# Substitutions in a nanobody against a Verrucomicrobiota acylphosphatase

Target acylphosphatase: MKAVQVFYEGRVQGVGFRYSVRQIAKGFNVTGWVRNLADGRVELQVSGEAEEVSAFLEGIRQSDLGSLIKKESENALATPPDSRCATGGGFGRDQSARQQ

Starting nanobody, numbered sequentially along the chain: QVQLVESGGGLVQAGGSLRLSCAASGRLPINYFMGWFRQAPGKEREFVAAIRLITGRTYYADSVKGRFTISRDNAKNTVYLQMNSLKPEDTAVYYCAARSGPDTGGMREEEVEYWGQGTQVTVSS

Here is the predicted structure of the unmutated complex.
């Protein structure tokens, strides 16, 4: 299990970035959310198996979004994000069901 | 639009080896799976092997485990099927296949988005 927070800088707001991230996430077994920040950055929080999280982040970089990203900053998270609490940006919503 | 082109088929004696190649002529997104199905005369097309391009994770039908190896070369947009210890029952047309979506344990025929033309493999006894 790996949980990370990623900040994206560049032409990342007003261009469908959040929507595209959520569509890309459908191809990976990951859970999290993405949101715009008031300072013009986009924040992504994501969790899953380490290989899946790494594959998802690489998928973003290799997509059409990659050319819009000027800078990417990654931080480890102590607590996985809860997609059910995200305001409009969540993905991977059935992760809580696997807890029995 | 993506086209898949197989090569490497042919006639081989039982116990021999062949290596199939499948090149994608367009660019597949890195989140795709590529793989192989085969169809013997009078039989339904069956799954053989698949690889997830972004991770390199592989999947095999039980009938080929230990004998066949799938691999990838992402720089060339190509996957390979190394077929060792070939048997007459491996005789079939081998089709390259590609699909998108999350990892569900390989590739089902109805999930396939792109098919190759097929290449004949004949294993003589």
């Amino acid at each position: 299990m790996k949980a990370v927070q990623v900040f994206y800088e560049g032409r990342v707001q007003g261009v469908g970035f959040r929507y595209s991230v959520r569509q890309i996430a459908k191809g990976f077994n990951v859970t999290g959310w993405v949101r715009n920040l008031a300072d013009g950055r986009v924040e992504l929080q994501v969790s899953g198996e380490a290989e899946e999280v790494s594959a998802f982040l690489e998928g973003i970089r290799q997509s059409d979004l990659g050319s819009l990203i000027k800078k990417e900053s990654e931080n480890a998270l102590a607590t996985p994000p809860d997609s059910r609490c995200a305001t409009g940006g969540g993905f991977g919503r059935d992760q809580s069901a696997r807890q029995q | 639009q993506v086209q898949l082109v197989e090569s490497g088929g042919g006639l081989v004696q039982a116990g021999g080896s062949l290596r199939l190649s499948c090149a994608a002529s367009g660019r597949l997104p890195i989140n795709y799976f590529m793989g192989w199905f085969r169809q013997a005369p009078g039989k339904e097309r069956e799954f053989v092997a698949a690889i997830r391009l972004i991770t390199g994770r592989t999947y095999y039908a039980d009938s080929v485990k230990g004998r066949f190896t799938i691999s990838r070369d992402n720089a060339k947009n190509t996957v390979y099927l190394q077929m060792n210890s070939l048997k007459p029952e491996d005789t079939a047309v081998y089709y390259c296949a590609a699909r998108s979506g999350p990892d569900t344990g390989g590739m089902r025929e109805e999930e396939v988005e792109y098919w190759g033309q097929g290449t004949q493999v004949t294993v003589s006894s």

All structures and binding effects described here were computed, not measured.

## R57N + P102D

The first design, R57N + P102D, was predicted to bind more weakly than its parent, the starting nanobody. In that parent, Arg57 in CDR2 formed a salt bridge with target Glu51, and Pro102 in CDR3 rested against target Gly27. The variant had no reliable pose. Losing the charge pair or the rigid proline could each have been responsible.

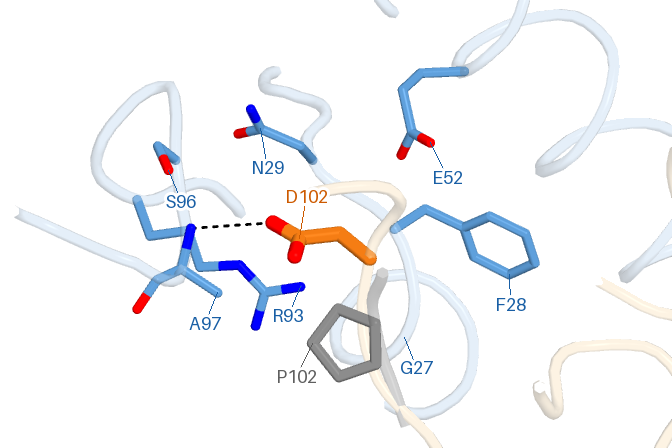
P102D near target Gly27, Phe28, Asn29 and Glu52, with the old side chain gray, the new one orange and target residues blue. Here and below, any dashes link polar atoms that lie close in one sampled model; some don't hold up in repeat predictions, and the text doesn't count them.

## G101I

Against the parent, G101I was predicted to leave the nanobody a poorer binder. Gly101 in CDR3 had only grazed target Gly27, and the variant could not be placed with confidence. A branched side chain may have crowded the loop or restricted a backbone shape that glycine allows.

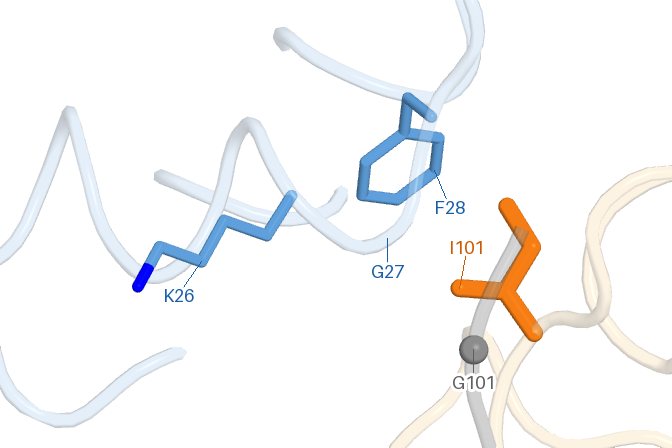
G101I laid onto the parent's pose, beside target Lys26, Gly27 and Phe28.

## R52F + G101A

Next to the parent, the R52F + G101A variant bound worse in the prediction. Arg52 in CDR2 had hydrogen-bonded to the target's Gly27 backbone, lain against its Phe28 and formed a salt bridge with its Glu52. Phenylalanine cannot supply those polar interactions, although the methyl group added at binder position 101 may also have mattered. No dependable pose emerged.

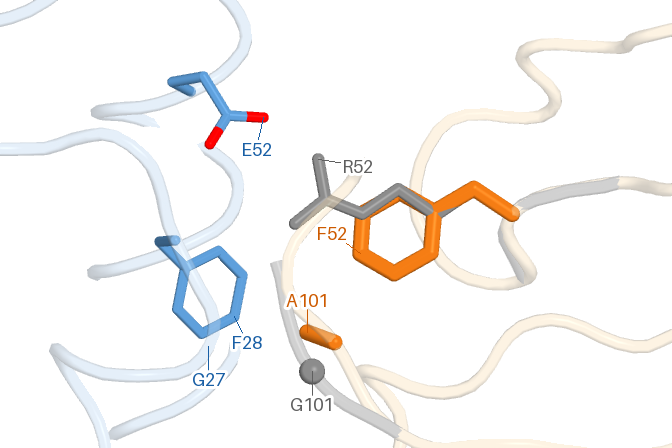
R52F + G101A laid onto the parent's pose, near target Gly27, Phe28 and Glu52.

## N31D + D103N

The N31D + D103N variant was a keeper, predicted to bind better, and became the parent. In CDR1, Asn31 had touched target Phe28, whereas Asp31 also reached Gly27. In CDR3, Asp103 had merely brushed target Asn29, whereas Asn103 made a backbone hydrogen bond to it. Removing a negative charge near target Glu52 plausibly helped, but the two substitutions were not separated here.

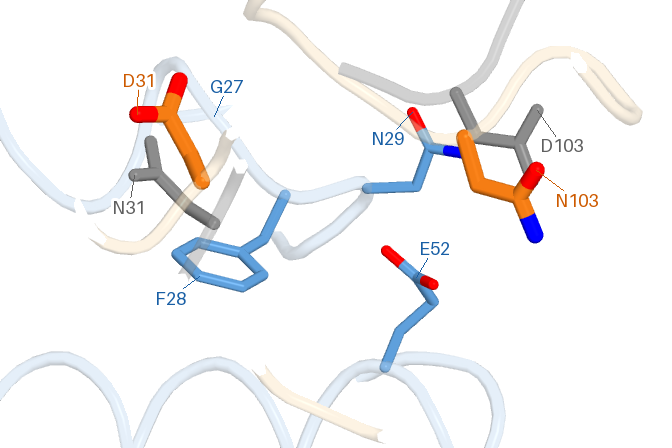
N31D + D103N with target Gly27, Phe28, Asn29 and Glu52.

## T55F + G101S + P102I

Modeled next was T55F + G101S + P102I, which appeared to impair binding severely. In the parent, CDR2's Thr55 touched target Ala55, while Pro102 lay along target Gly27, Phe28 and Asn29. The variant's pose was uncertain. An aromatic ring may have been too large against the target helix, or replacing Gly101 and Pro102 may have reshaped CDR3.

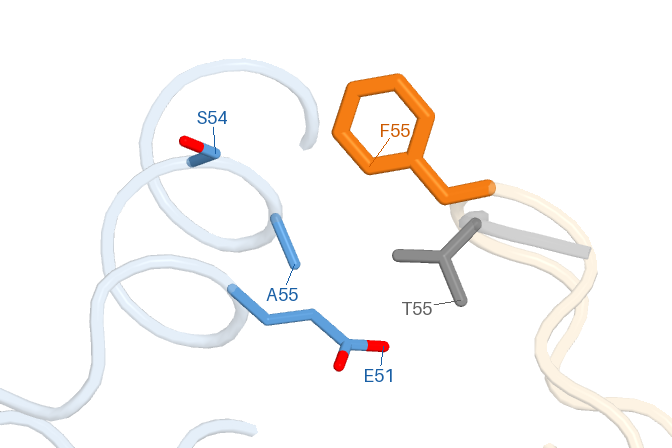
T55F laid onto the parent's pose, facing target Glu51, Ser54 and Ala55.

## G101P + P102K + N103S

The design carrying G101P + P102K + N103S was predicted to bind far more weakly than the parent. It rewrote the CDR3 stretch facing target Gly27 to Asn29, and no credible pose remained. Moving the proline one position earlier probably altered the turn that presented the nanobody's hydrogen bond to target Asn29, though no single substitution could be blamed.

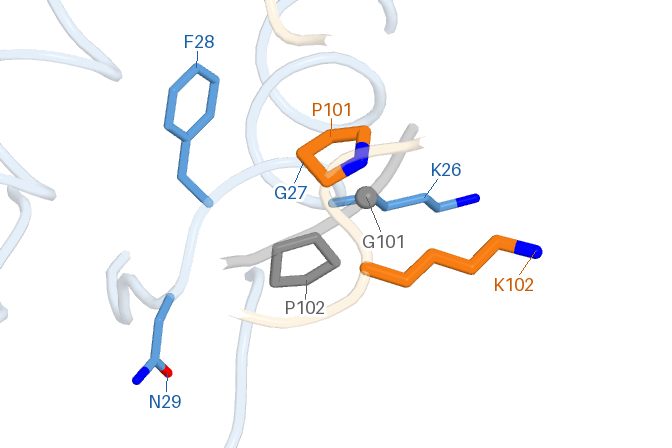
P102K and G101P beside target Lys26, Gly27, Phe28 and Asn29.

## Y32I + R57I

Against the parent, Y32I + R57I was expected to give a poorer binder. Tyr32 in CDR1 had no lasting target contact, while Arg57 both leaned on target Glu51 and paired with its charge. Isoleucine cannot form that salt bridge, but without a reliable pose the cause stayed open.

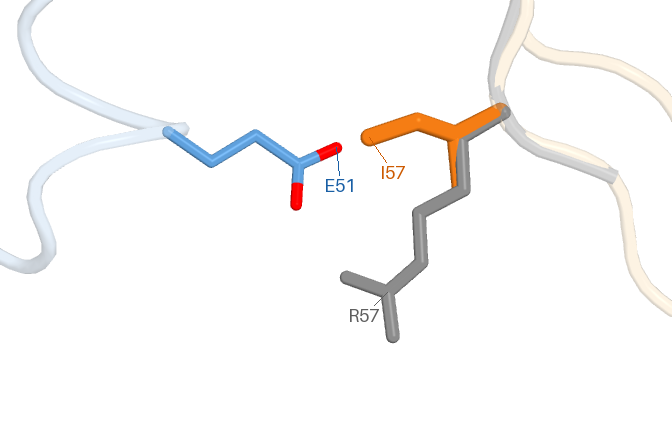
R57I laid onto the parent's pose, next to target Glu51.

## I30V + T55G + R57I

Next to the parent, the I30V + T55G + R57I variant bound better in the prediction and was carried forward. In CDR1, Ile30 had contacted target Gly59, and the smaller Val30 reached Gln62 as well. Gly55 gave up threonine's contact with target Ala55 and only skimmed Glu51, while Ile57 lay against that glutamate without a salt bridge.

Binder Ile54 now touched target Ala55, and Asn103 gained a hydrogen bond to target Glu52. However, Arg52 lost its hydrogen bond to target Gly27, and Pro102 its contact there. Smaller side chains may have let the nanobody settle differently. In this combination, the Arg57 salt bridge was dispensable.

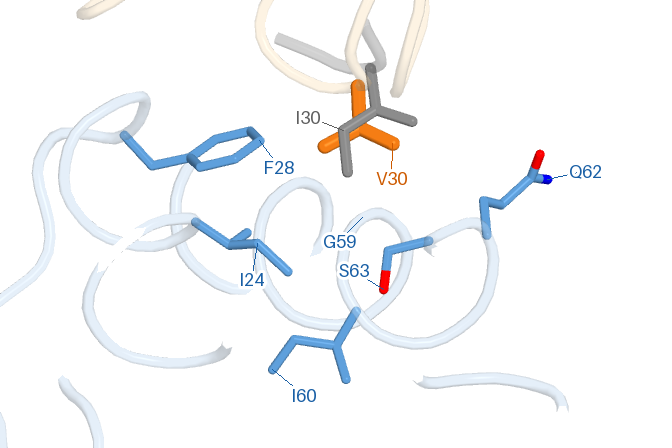
I30V among target Ile24, Phe28, Gly59, Gln62 and Ser63.

## N103F

The N103F variant was dropped, with much worse predicted binding. Asn103 had made a backbone hydrogen bond to target Asn29 and another hydrogen bond to Glu52. Phe103 lost both and only brushed Asn29. New contacts from binder Arg52 and Pro102 did not compensate, suggesting that this position needed a compact polar group.

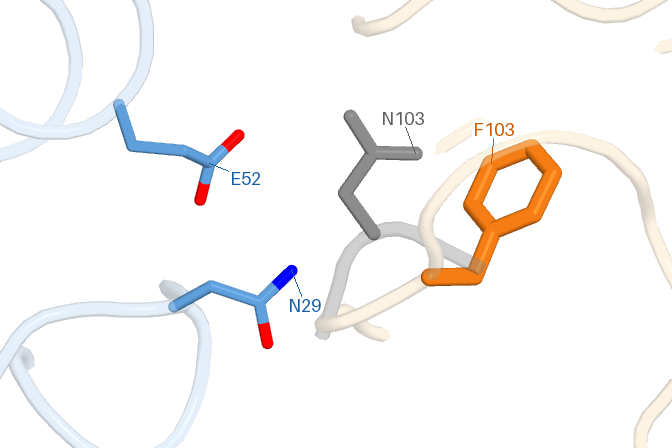
N103F beside target Asn29 and Glu52.

## Y32I

Modeled on its own, Y32I appeared to enhance binding greatly, and this design became the parent. Neither Tyr32 nor Ile32 touched the target steadily, although binder Pro102 regained its contact with target Gly27. The contacts did not explain so large a gain, which may have come from how the binding loops sat together. Y32I + R57I had fared poorly without I30V and T55G, so the surrounding residues evidently mattered.

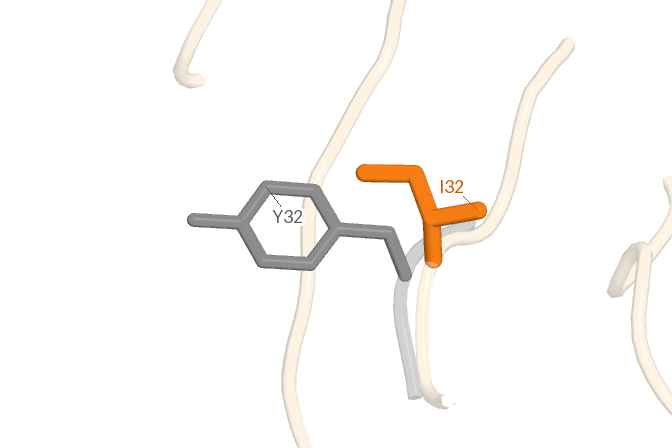
Y32I, with no target residue close enough to be drawn.

## R52V

The R52V design was predicted to bind far more weakly than the parent. By now Arg52 lay against target Phe28 and formed salt bridges with both Glu51 and Glu52. Valine is short and uncharged, so it probably left this acidic patch without a partner. The variant had no trustworthy pose.

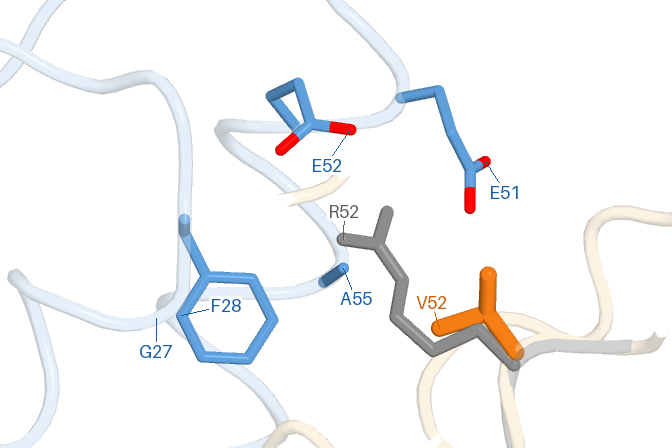
R52V laid onto the parent's pose, near target Phe28, Glu51 and Glu52.

## I54N + N103S

Against the parent, I54N + N103S was predicted to make a much poorer binder. Ile54 in CDR2 had nestled along the target helix at Ala55, Glu58, Gly59 and Gln62. Polar asparagine likely suited that surface less well, and Ser103 may have been too short to reach target Glu52. The pose was unresolved, and neither effect was isolated.

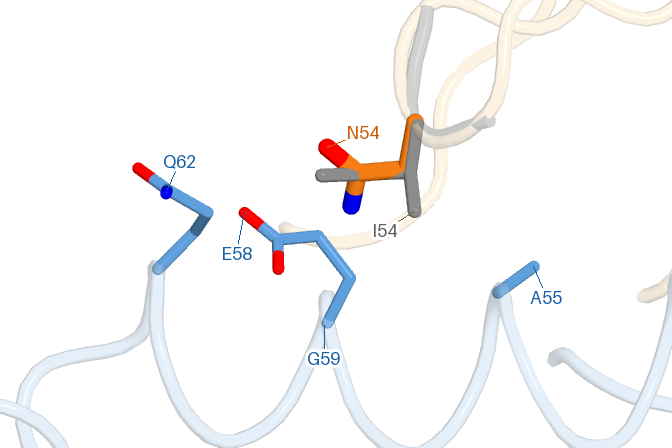
I54N laid onto the parent's pose, along target Ala55, Glu58, Gly59 and Gln62.

## V30I + D31N + N103S

Next to the parent, the V30I + D31N + N103S variant bound far worse in the prediction. Ile30 kept valine's contacts with target Gly59 and Gln62 but traded Ser63 for Phe28. Asn31 touched the same residues as Asp31. Ser103 retained the backbone hydrogen bond to target Asn29 but lost the bond to Glu52. Binder Arg52 also lost its salt bridge to target Glu51, and Pro102 slipped off target Gly27, suggesting a shift across the interface.

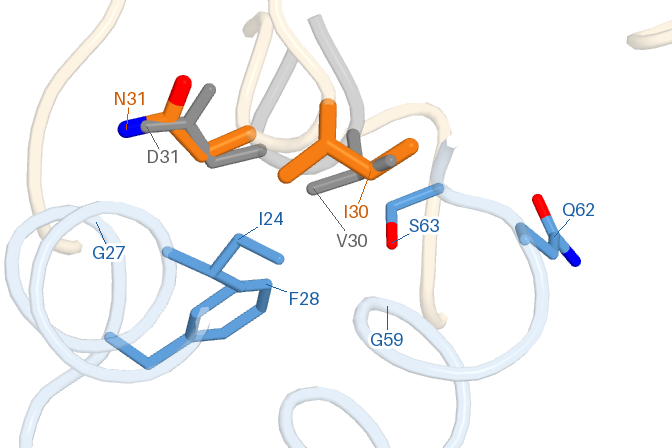
V30I and D31N near target Gly27, Phe28, Gly59, Gln62 and Ser63.

## R52Y

The R52Y variant was set aside, with far weaker predicted binding and no convincing pose. Tyrosine could in principle stack against target Phe28 and donate a hydrogen bond, but it lacks a positive charge for Glu51 and Glu52. Together with the valine result, this suggested that arginine's charge and reach mattered more than bulk.

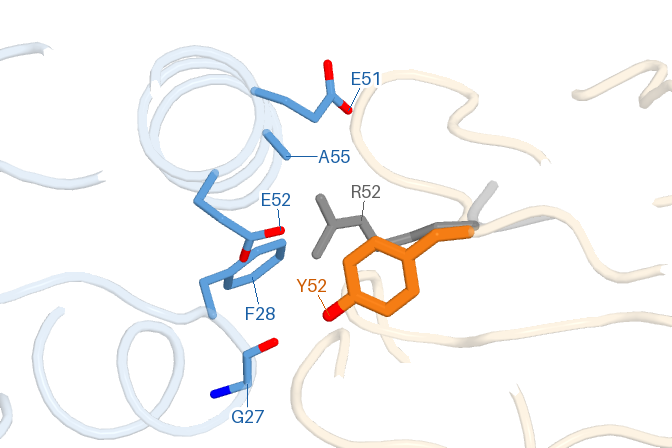
R52Y laid onto the parent's pose, near target Phe28, Glu51 and Glu52.

## D31N

When D31N was modeled alone, it appeared to impair binding. Asn31 touched target Gly27 and Phe28 just as Asp31 had, while binder Ile54 gained a contact with Phe28 and Pro102 lost its contact with Gly27. With no salt bridge seen for Asp31, the contacts did not show why its charge was preferred. The loss was milder than with V30I + D31N + N103S, implying an added cost from at least one of the other two.

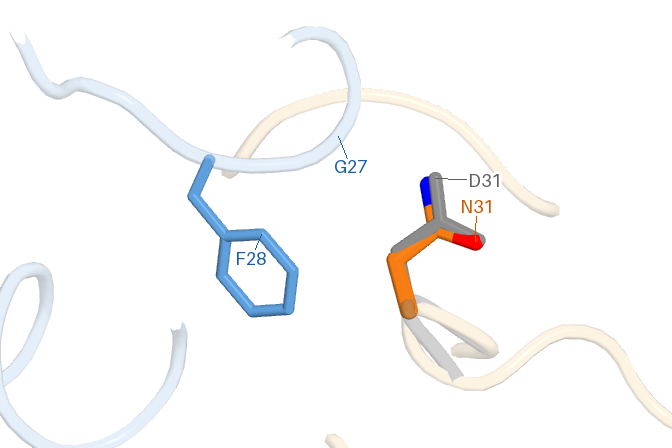
D31N beside target Gly27 and Phe28.

## V30I + R52Y

The V30I + R52Y design was predicted to bind far more weakly than the parent and could not be positioned reliably. It enlarged binder Val30, which had fitted against target Gly59, Gln62 and Ser63, and again removed the Arg52 salt bridges. Because R52Y alone had a similarly large effect, little could be learned about Ile30.

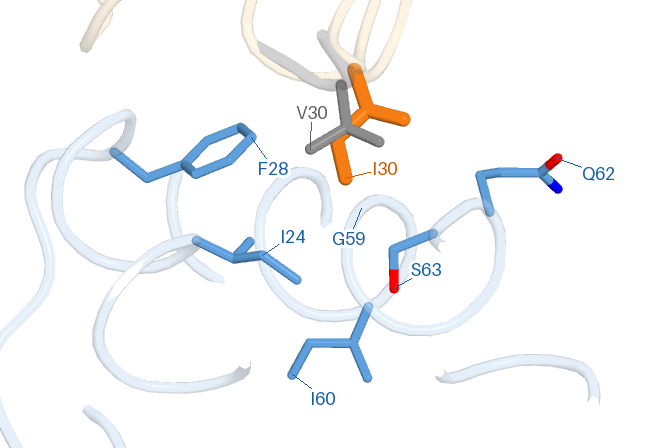
V30I laid onto the parent's pose, near target Phe28, Gly59, Gln62 and Ser63.

## D31G

Against the parent, D31G was predicted to yield a poorer binder. Asp31 had rested on target Gly27 and Phe28, whereas Gly31 only grazed Phe28. Binder Val30 exchanged target Gln62 for Ile24, and Pro102 again left target Gly27. Since asparagine had also lost that proline contact, aspartate may have helped hold the loops in position.

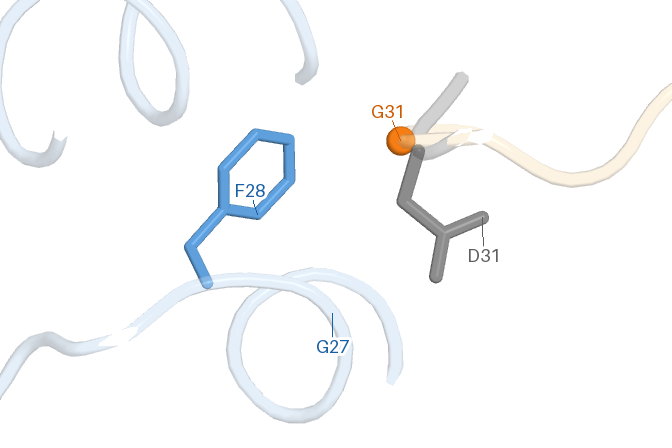
D31G beside target Gly27 and Phe28.

## G101I + P102G

Next to the parent, the G101I + P102G variant bound much worse in the prediction, with no clear pose. Binder Gly101 and Pro102 had both faced target Gly27. The substitutions put bulk where the loop had none and flexibility where it had been rigid, which likely disturbed the turn leading to Asn103.

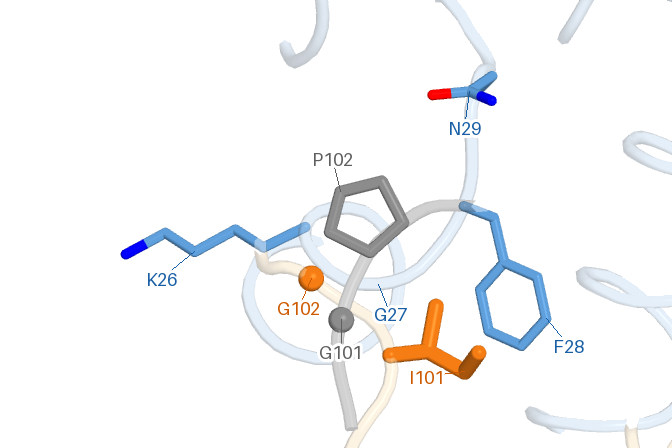
G101I + P102G laid onto the parent's pose, near target Lys26, Gly27, Phe28 and Asn29.

## The final design

The best design carried I30V + N31D + Y32I + T55G + R57I + D103N. It was predicted to bind far better than the starting nanobody, with a confidently modeled interface.

Final nanobody: QVQLVESGGGLVQAGGSLRLSCAASGRLPVDIFMGWFRQAPGKEREFVAAIRLIGGITYYADSVKGRFTISRDNAKNTVYLQMNSLKPEDTAVYYCAARSGPNTGGMREEEVEYWGQGTQVTVSS

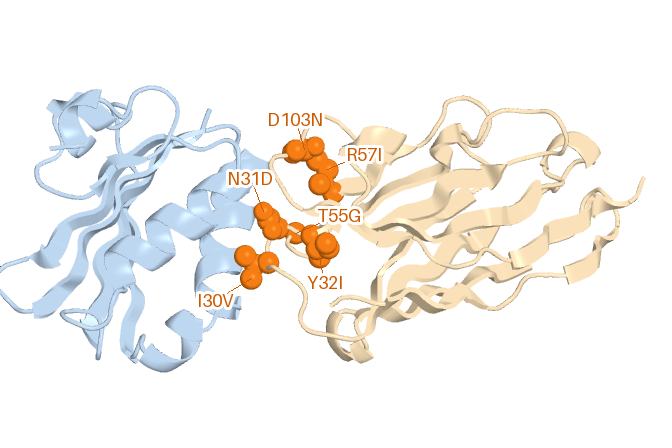
The final complex, with the target pale blue, the nanobody pale orange and side chains that differ from the start as orange spheres.

## What the target wants from a binder

The predictions favor a long, positively charged side chain at binder position 52, where arginine paired with target Glu51 and Glu52 and lay against Phe28. They also favor asparagine at 103, hydrogen-bonding to target Asn29 and Glu52. Compact hydrophobic residues suited the target's helical surface, with Ile54 along Ala55 to Gln62 and Val30 near Gly59 to Ser63, although neither was tested alone.

Aspartate was preferred at binder position 31, against target Gly27 and Phe28, and binder Arg27 formed a salt bridge with target Asp64 in the final model. Isoleucine at binder position 32 gave a large predicted gain without steady target contact, in a design that already held Val30, Gly55 and Ile57.

The predictions argue against uncharged replacements for the nanobody's Arg52, an aromatic ring at 103, and asparagine or glycine at 31. They also favor leaving Gly101 and Pro102 intact, since every design that altered either was predicted to bind worse.